# Fitting a minibinder to a DUF86 protein

How do you cover a surface where greasy side chains sit among charged ones? Burying hydrocarbon is usually favorable, but taking water away from a charge is costly unless a polar partner replaces it. This site on a DUF86 domain-containing protein from Sphingomonas poses that problem, mixing leucine, alanine and methionine with arginine and acidic residues.

Target sequence: MKSSDATDLDRCELILELIAHVERRLGSKSEAEFLNDKDEIDLTAFRLSAIGETSNKLSAALRERHPGIYAMRNIIAHDYSTLEAALVWRAATERLNHLKSVCATEIGRRSQ

Starting minibinder, 63 residues: SLTEDERQRNLVRRTLKKKREAGELKTKEDVKETLRNLKEFAIWLEFSEEVINWISDLIREQD

Modelled complex:
Amino acid sequence: MKSSDATDLDRCELILELIAHVERRLGSKSEAEFLNDKDEIDLTAFRLSAIGETSNKLSAALRERHPGIYAMRNIIAHDYSTLEAALVWRAATERLNHLKSVCATEIGRRSQ
Amino acid sequence: SLTEDERQRNLVRRTLKKKREAGELKTKEDVKETLRNLKEFAIWLEFSEEVINWISDLIREQD
């Protein structure tokens, strides 16, 4: 296994851990509860930025296996602090599944 | 109540307002870059094609 593959796997594990934290925090909340909780909005925006930044560092080889995964990664990494909280909510609750699936696939690819 | 398209447009408008209040939209190029970034974000969030086309119209109208 090449060094870049090991680094990709570490990054996929971190991404999955960050997603799991977002899911645990928001899974018991309504959108209305989230929109009224500035600390949760800020924490979620921070975690989405970390997810985006970490996914931006994934290797070119991984990205070539999964075209389209990175359409928004730079915006995720840089712009969450000034997005409407409803957009943060939608990203966090509705749009992480593709990245989650990619990371799970890459981790599973190693175990074959 | 508002349609999903109207809600999506309002989220874009409010984000532009927040960025303007934060001092990020000083020039036409700042606005165009922000709108291009918002268009990519809207595509990722699977906003309706009508709303995405509307964002493209807004970019075009900055000239």

Every structure and every effect on binding described here is computed rather than measured. Each step modifies the baseline, meaning the best design so far, and all changes are to the binder.

At the start, the binder's first helix lays Leu11, Arg14, Thr15, Lys18 and Lys19 along the target from Thr82 to Leu87. Its second helix supplies the nonpolar Phe41, Trp44 and Leu45, and Glu46 in the following loop pairs with target Arg95.

## The contact faces of the two helices

Step 1. The Lys19→Gln, Glu24→His and Leu45→Gln changes seem to hurt predicted binding. In the baseline, Lys19 hydrogen-bonds to target Thr82, Glu24 grazes it, and Leu45 rests against target Arg90 and Arg95. Arginine has a hydrocarbon stem, which leucine may cover better than polar glutamine. The variant cannot be placed reliably on the target, so its contacts are unknown.

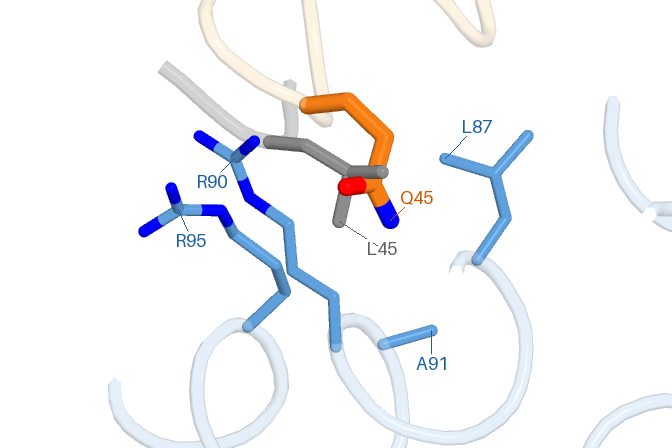
Binder Leu45→Gln, with the old side chain in gray, the new one in orange, and target Leu87, Arg90, Ala91 and Arg95 in blue. Each close-up shows one of several predicted models, with close polar atoms joined by dashes; the discussion ignores those that don't recur across predictions.

Step 2. Leu11→Val, Arg14→Asn and Leu45→Asp against this target: predicted unfavorable. No dependable pose emerges. Valine shortens a side chain that covers target Glu84, Ala86 and Leu87, and asparagine cannot replace the salt bridge to Glu84. Aspartate offers the target's arginines an opposite charge, but gives up leucine's packing surface.

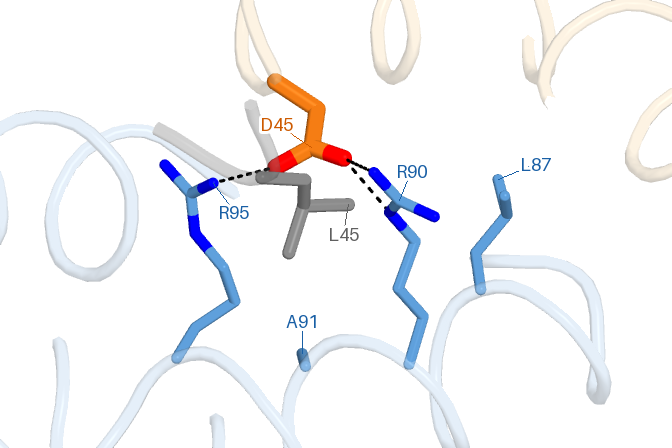
Binder Leu45→Asp beside target Leu87, Arg90, Ala91 and Arg95.

Step 3. Arg7→His with Gln8→Phe seems to diminish predicted affinity. Binder Arg7 has no consistent partner and Gln8 only brushes target Arg90, yet the variant's placement becomes uncertain. The contacts do not explain this loss.

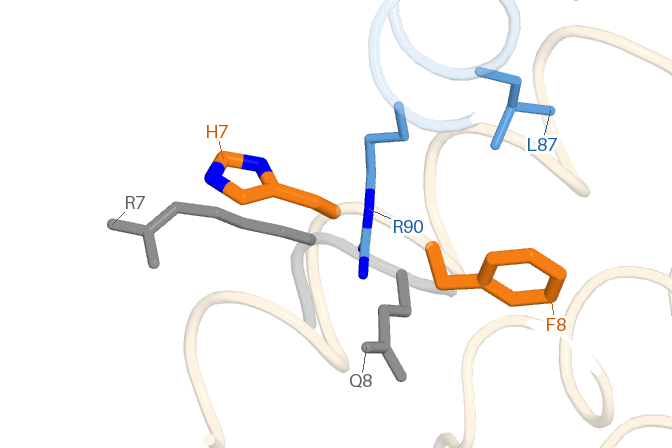
Binder Arg7→His and Gln8→Phe, overlaid on the earlier pose, near target Leu87 and Arg90.

Step 4. The Arg14→Thr, Phe41→Tyr and Ala42→Ile changes appear to hurt in the model. Threonine removes the charge that pairs with target Glu84. Tyrosine adds a hydroxyl to a ring nestled against target Tyr80, Leu83 and Leu87, where it may lack a hydrogen-bond partner. Binder Ala42 has no regular target contact, and the variant finds no clear docking position.

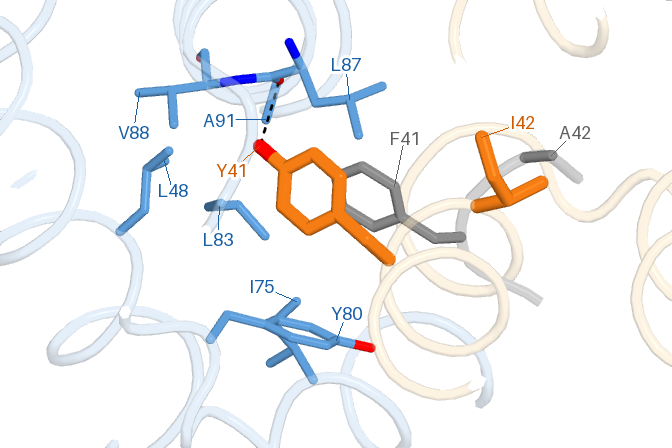
Binder Phe41→Tyr and Ala42→Ile among target residues including Ile75, Tyr80, Leu83 and Leu87.

Step 5. For Gln8→Asn, Lys18→Arg and Glu46→Asp, the prediction is unfavorable. Each keeps its chemical class but alters its reach. Binder Gln8 is peripheral, whereas Lys18 bonds to the backbone of target Leu83 and Glu46 pairs with target Arg95. Such links depend on distance and angle, which may be why no convincing complex results.

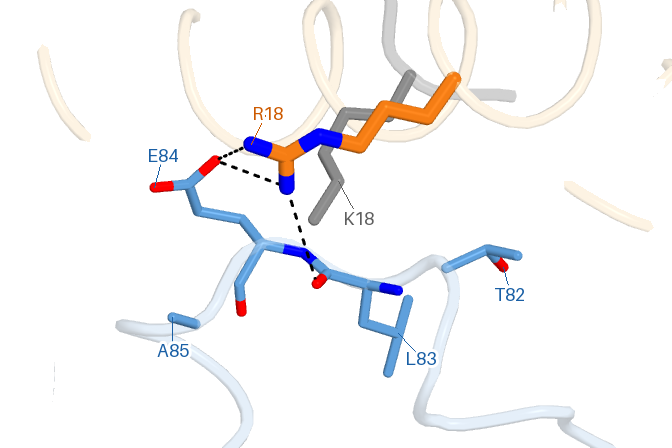
Binder Lys18→Arg beside target Thr82, Leu83, Glu84 and Ala85.

## Around the target's Asp79 to Leu87 stretch

Step 6. Glu24→Gln, Leu38→Ala and Phe41→Tyr seem to lower computed affinity. Binder Glu24 and Leu38 make only glancing contact with target Thr82 and Leu83, respectively, so suspicion falls on the hydroxyl at the well-packed position 41. Trimming Leu38 could also loosen the binder's own fold, and without a trustworthy pose the question stays open.

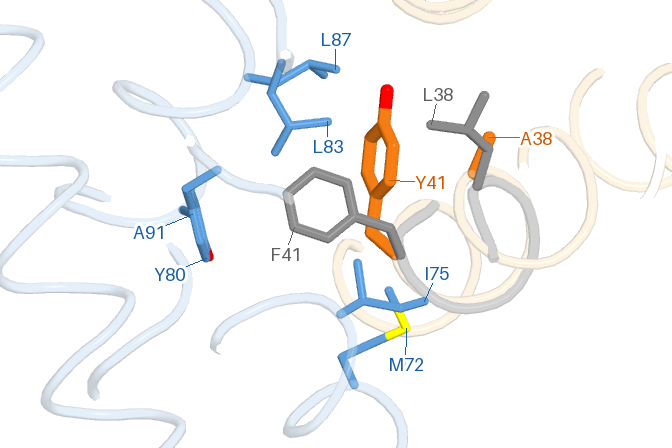
Binder Phe41→Tyr and Leu38→Ala, overlaid on the earlier pose, near target Ile75, Tyr80, Leu83 and Leu87.

Step 7. The Glu4→Pro, Glu24→Lys and Ala42→Ser changes seem to do next to nothing for predicted binding. Binder Lys24 gains a salt bridge to target Asp79 and leans on Thr82, position 4 loses a faint touch on target Arg90, and position 42 stays out of contact. Salt bridges compete with water, so the new one may be worth little. The starting design remains the baseline.

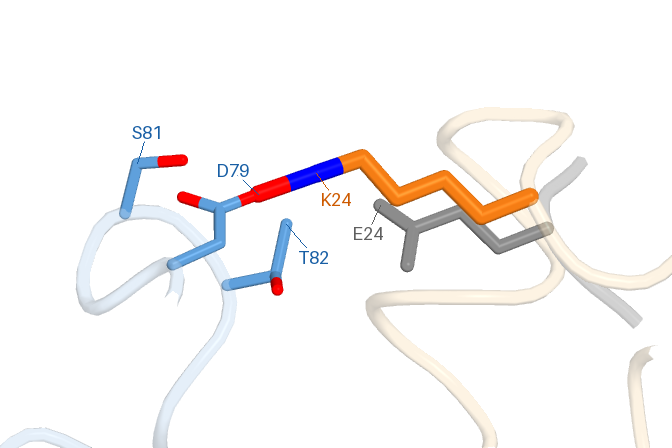
Binder Glu24→Lys beside target Asp79, Ser81 and Thr82.

Step 8. Leu11→Trp, Asn37→Ile and Phe41→Tyr against the target: computed to be unfavorable. The binder has no well-defined placement. Tryptophan may be too bulky where Leu11 meets target Glu84, Ala86 and Leu87, while Asn37 has no lasting contact to lose. Binder Tyr41 has now appeared in three losing variants, though never alone.

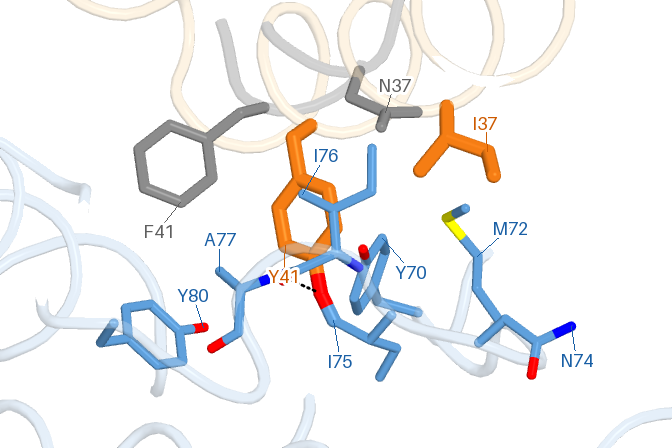
Binder Phe41→Tyr and Asn37→Ile with target residues including Met72, Asn74, Ile75 and Tyr80.

Step 9. Arg7→His, Leu11→Met and Arg14→Lys seem to enhance predicted affinity. Binder Met11 keeps target Ala86 and Leu87 and trades Glu84 for Arg90, which His7 also grazes. Lys14 lies against target Glu84 without the former salt bridge. Elsewhere, binder Glu24 gains a hydrogen bond to target Thr82, and Phe47 leaves target Arg90. Flexible, unbranched methionine may follow this surface better than leucine, but the credit belongs to the set. All three changes enter the baseline.

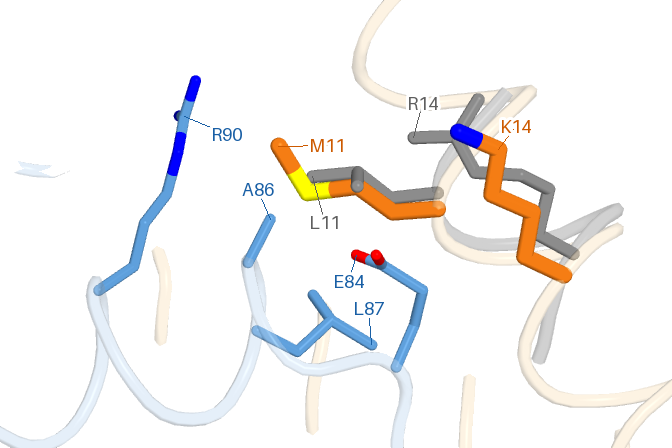
Binder Leu11→Met and Arg14→Lys beside target Glu84, Ala86, Leu87 and Arg90.

## The surface by target Arg90 and Arg95

Step 10. The Glu24→Thr, Leu45→Lys and Glu46→Lys changes seem to hurt predicted binding badly. Threonine removes a negative charge near target Asp79, but replaces a hydrogen-bond partner of Thr82. The lysines substitute positive charges for nonpolar packing and a salt bridge, right beside target Arg90 and Arg95. Repulsion is a plausible reason that no credible pose appears.

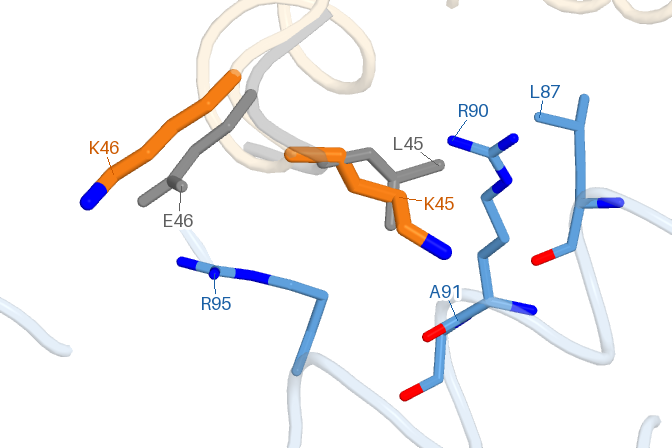
Binder Leu45→Lys and Glu46→Lys, overlaid on the earlier pose, near target Leu87, Arg90, Ala91 and Arg95.

Step 11. For Glu4→Leu, Gln8→Phe and Glu46→Gln, the prediction is favorable. The binder gives up salt bridges to target Arg90 and Arg95 and shifts position. Leu4 now covers target Ala86 and Arg90, Phe8 meets target Leu87, and Gln46 hydrogen-bonds to target Arg95 and the Arg90 backbone. His7 settles against target Glu84 and Ala86, bonding to the former, while binder Met11, Lys14 and Thr15 shed some packing.

Nonpolar coverage and neutral hydrogen bonds apparently outweigh the lost charge pairs, and all three changes are carried forward. Notice that His7 and Phe8, which lose together in step 3, now both belong to the baseline: a residue's value can depend on its neighbors.

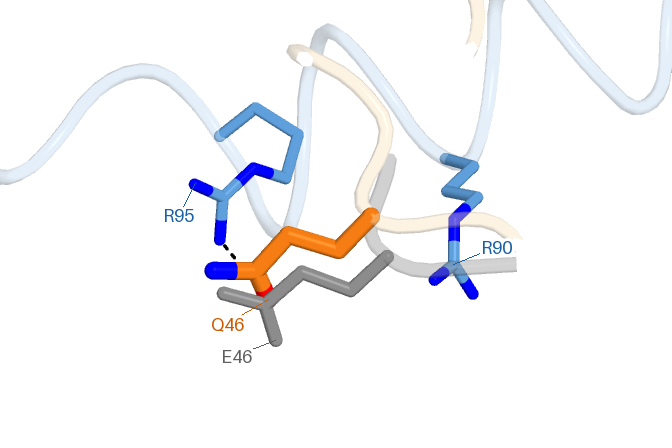
Binder Glu46→Gln beside target Arg90 and Arg95.

Step 12. Lys14→Thr with Trp44→Leu seems to diminish modelled affinity sharply. In this baseline, Lys14 forms a salt bridge with target Glu84 and bonds to the Ser81 backbone, while Trp44 spreads across target Met72, Ile75, Ala91, Arg95 and Leu96. Both replacements are probably too small for those jobs, and the variant has no reliable fit.

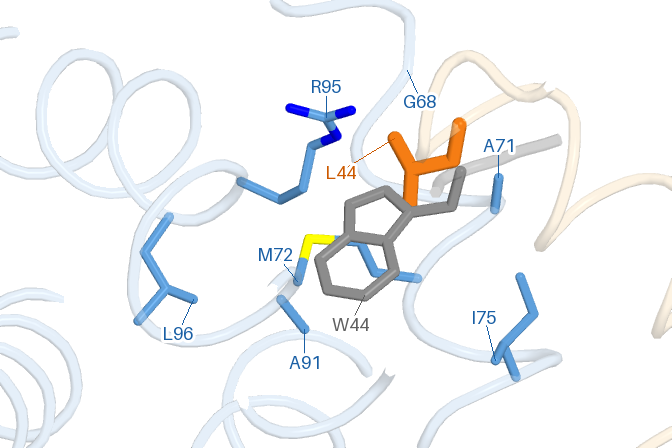
Binder Trp44→Leu among target residues including Met72, Ile75, Ala91, Arg95 and Leu96.

Step 13. The Asn10→Arg, Lys14→His and Leu45→Tyr changes are predicted to hurt greatly. Arginine puts a positive charge where binder Asn10 touches target Glu84, but short, mostly neutral histidine is unlikely to keep Lys14's salt bridge. Tyrosine may crowd the space that binder Leu45 fills against target Leu87, Arg90 and Ala91. The resulting pose is too uncertain to check either idea.

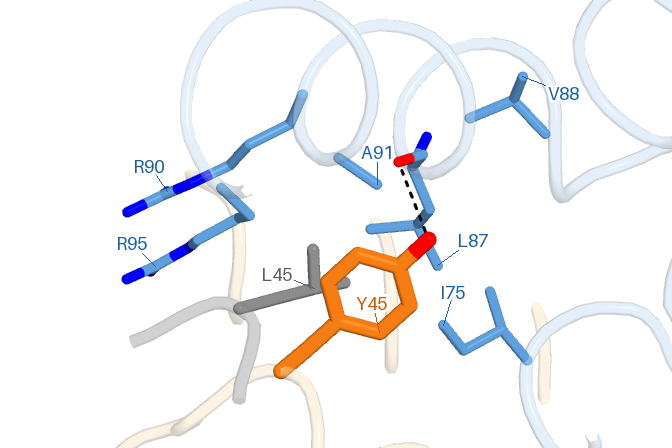
Binder Leu45→Tyr with target residues including Leu87, Arg90, Ala91 and Arg95.

## Where the first helix and the loop meet target Leu87

Step 14. His7→Arg and Phe8→Asp against the target: strongly unfavorable in the prediction. Binder Asp8 gains a salt bridge to target Arg90, but the ring on Leu87 is gone. Arg7 loses histidine's hydrogen bond to target Glu84 and sits near the like charge of Arg90. The binder shifts, restoring some packing at Met11, Lys14 and Thr15 while Leu4 leaves target Ala86 and Arg90. The new charge pair looks like poor compensation.

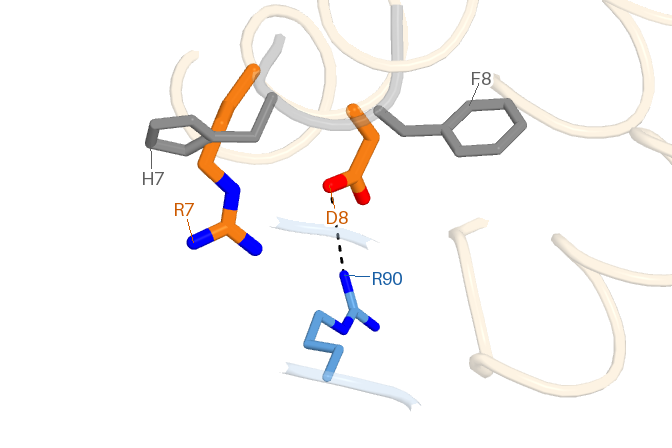
Binder His7→Arg and Phe8→Asp near target Arg90, with the old binder overlaid on the new pose.

Step 15. Gln46→Gly with Phe47→Met seems to enhance computed affinity. Binder Gly46 drops glutamine's contacts with target Arg95 but keeps the backbone hydrogen bond to Arg90, and Met47 only skims target Leu87. Meanwhile, binder Leu4 gains packing against that leucine, and Met11 against target Thr82. A more flexible, less bulky loop may let the first helix seat better. Both changes join the baseline.

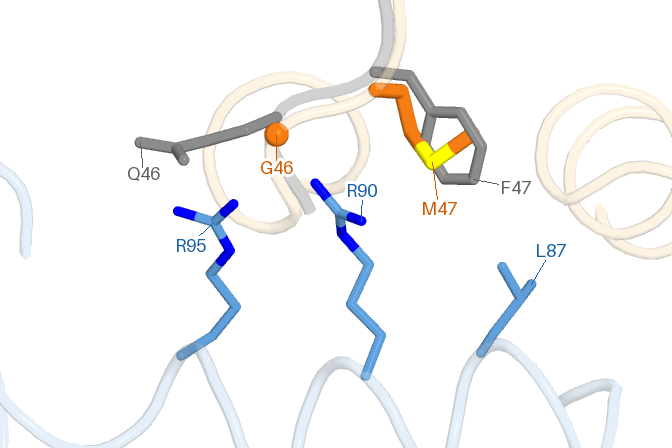
Binder Gln46→Gly and Phe47→Met beside target Leu87, Arg90 and Arg95.

Step 16. The Leu4→Arg, Asn37→Ser and Leu38→Ile changes seem to hurt modelled binding severely. Binder Asn37 hardly reaches target Asn74 and Leu38 has no persistent contact, whereas Leu4 covers target Ala86, Leu87 and Arg90. Putting a positive charge beside that arginine is the likeliest reason the binder finds no settled position.

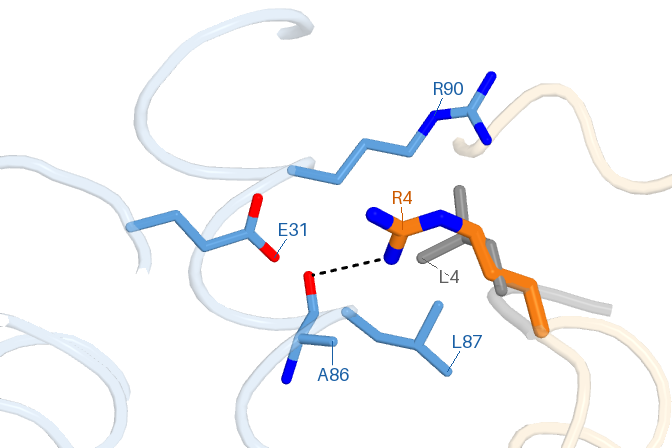
Binder Leu4→Arg with target Glu31, Ala86, Leu87 and Arg90.

Step 17. Leu4→Trp, His7→Val and Met47→Trp seem to reduce predicted affinity greatly. All three binder positions border target Leu87, where two large rings may not fit, and valine cannot make histidine's hydrogen bond to target Glu84. No dependable complex emerges to separate these explanations, and the baseline stands.

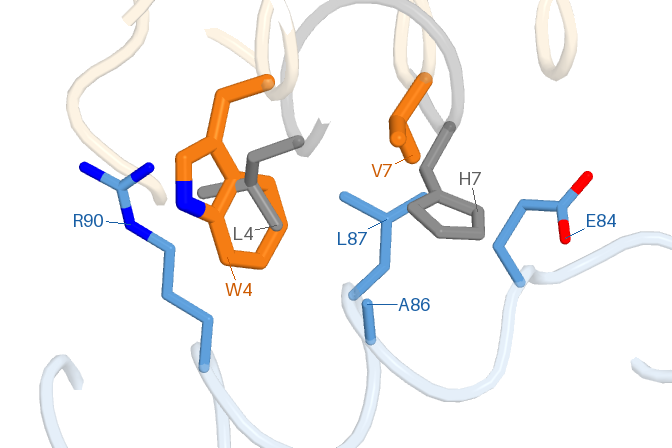
Binder Leu4→Trp and His7→Val beside target Glu84, Ala86, Leu87 and Arg90.

## The interface as a whole

The best design comes from step 15 and is predicted to bind far better than the start, with a well-defined interface. It carries Glu4→Leu, Arg7→His, Gln8→Phe, Leu11→Met, Arg14→Lys, Glu46→Gly and Phe47→Met.

Final sequence: SLTLDEHFRNMVRKTLKKKREAGELKTKEDVKETLRNLKEFAIWLGMSEEVINWISDLIREQD

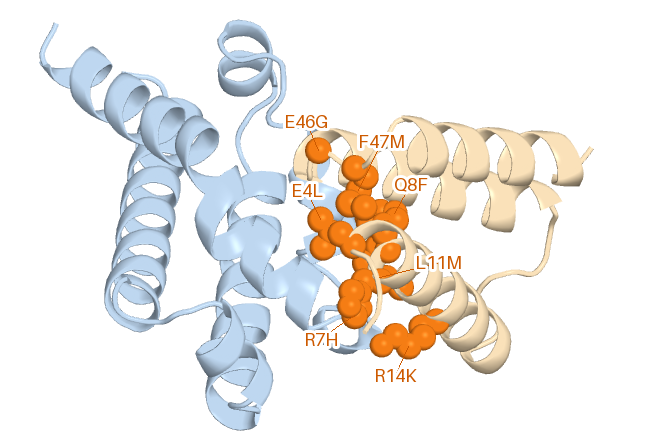
The whole final complex, with the target pale blue, the binder pale orange, and side chains that differ from the start as orange spheres.

The predictions favor surrounding target Leu87 with nonpolar side chains, here binder Leu4, Phe8, Met11 and Leu45. Alongside them, aromatic Phe41 covers target Ile75 and Leu83, and broad Trp44 spans target Ala71, Met72, Ala91 and Arg95. Along the polar edge they favor matched partners: binder His7 and Lys14 for target Glu84, Thr15 for target Thr82, and Lys18 for target Asp79 and Ser81. At target Arg90 and Arg95, they prefer packing and backbone hydrogen bonds, from binder Leu45 and Gly46, over salt bridges.

Because every step combines changes, the cautions are inferences too. The predictions favor keeping positive charge away from the target's arginines, a hydroxyl off binder position 41, and large rings out of positions 4 and 45, while leaving position 45 nonpolar, position 44 large and position 14 long and positive.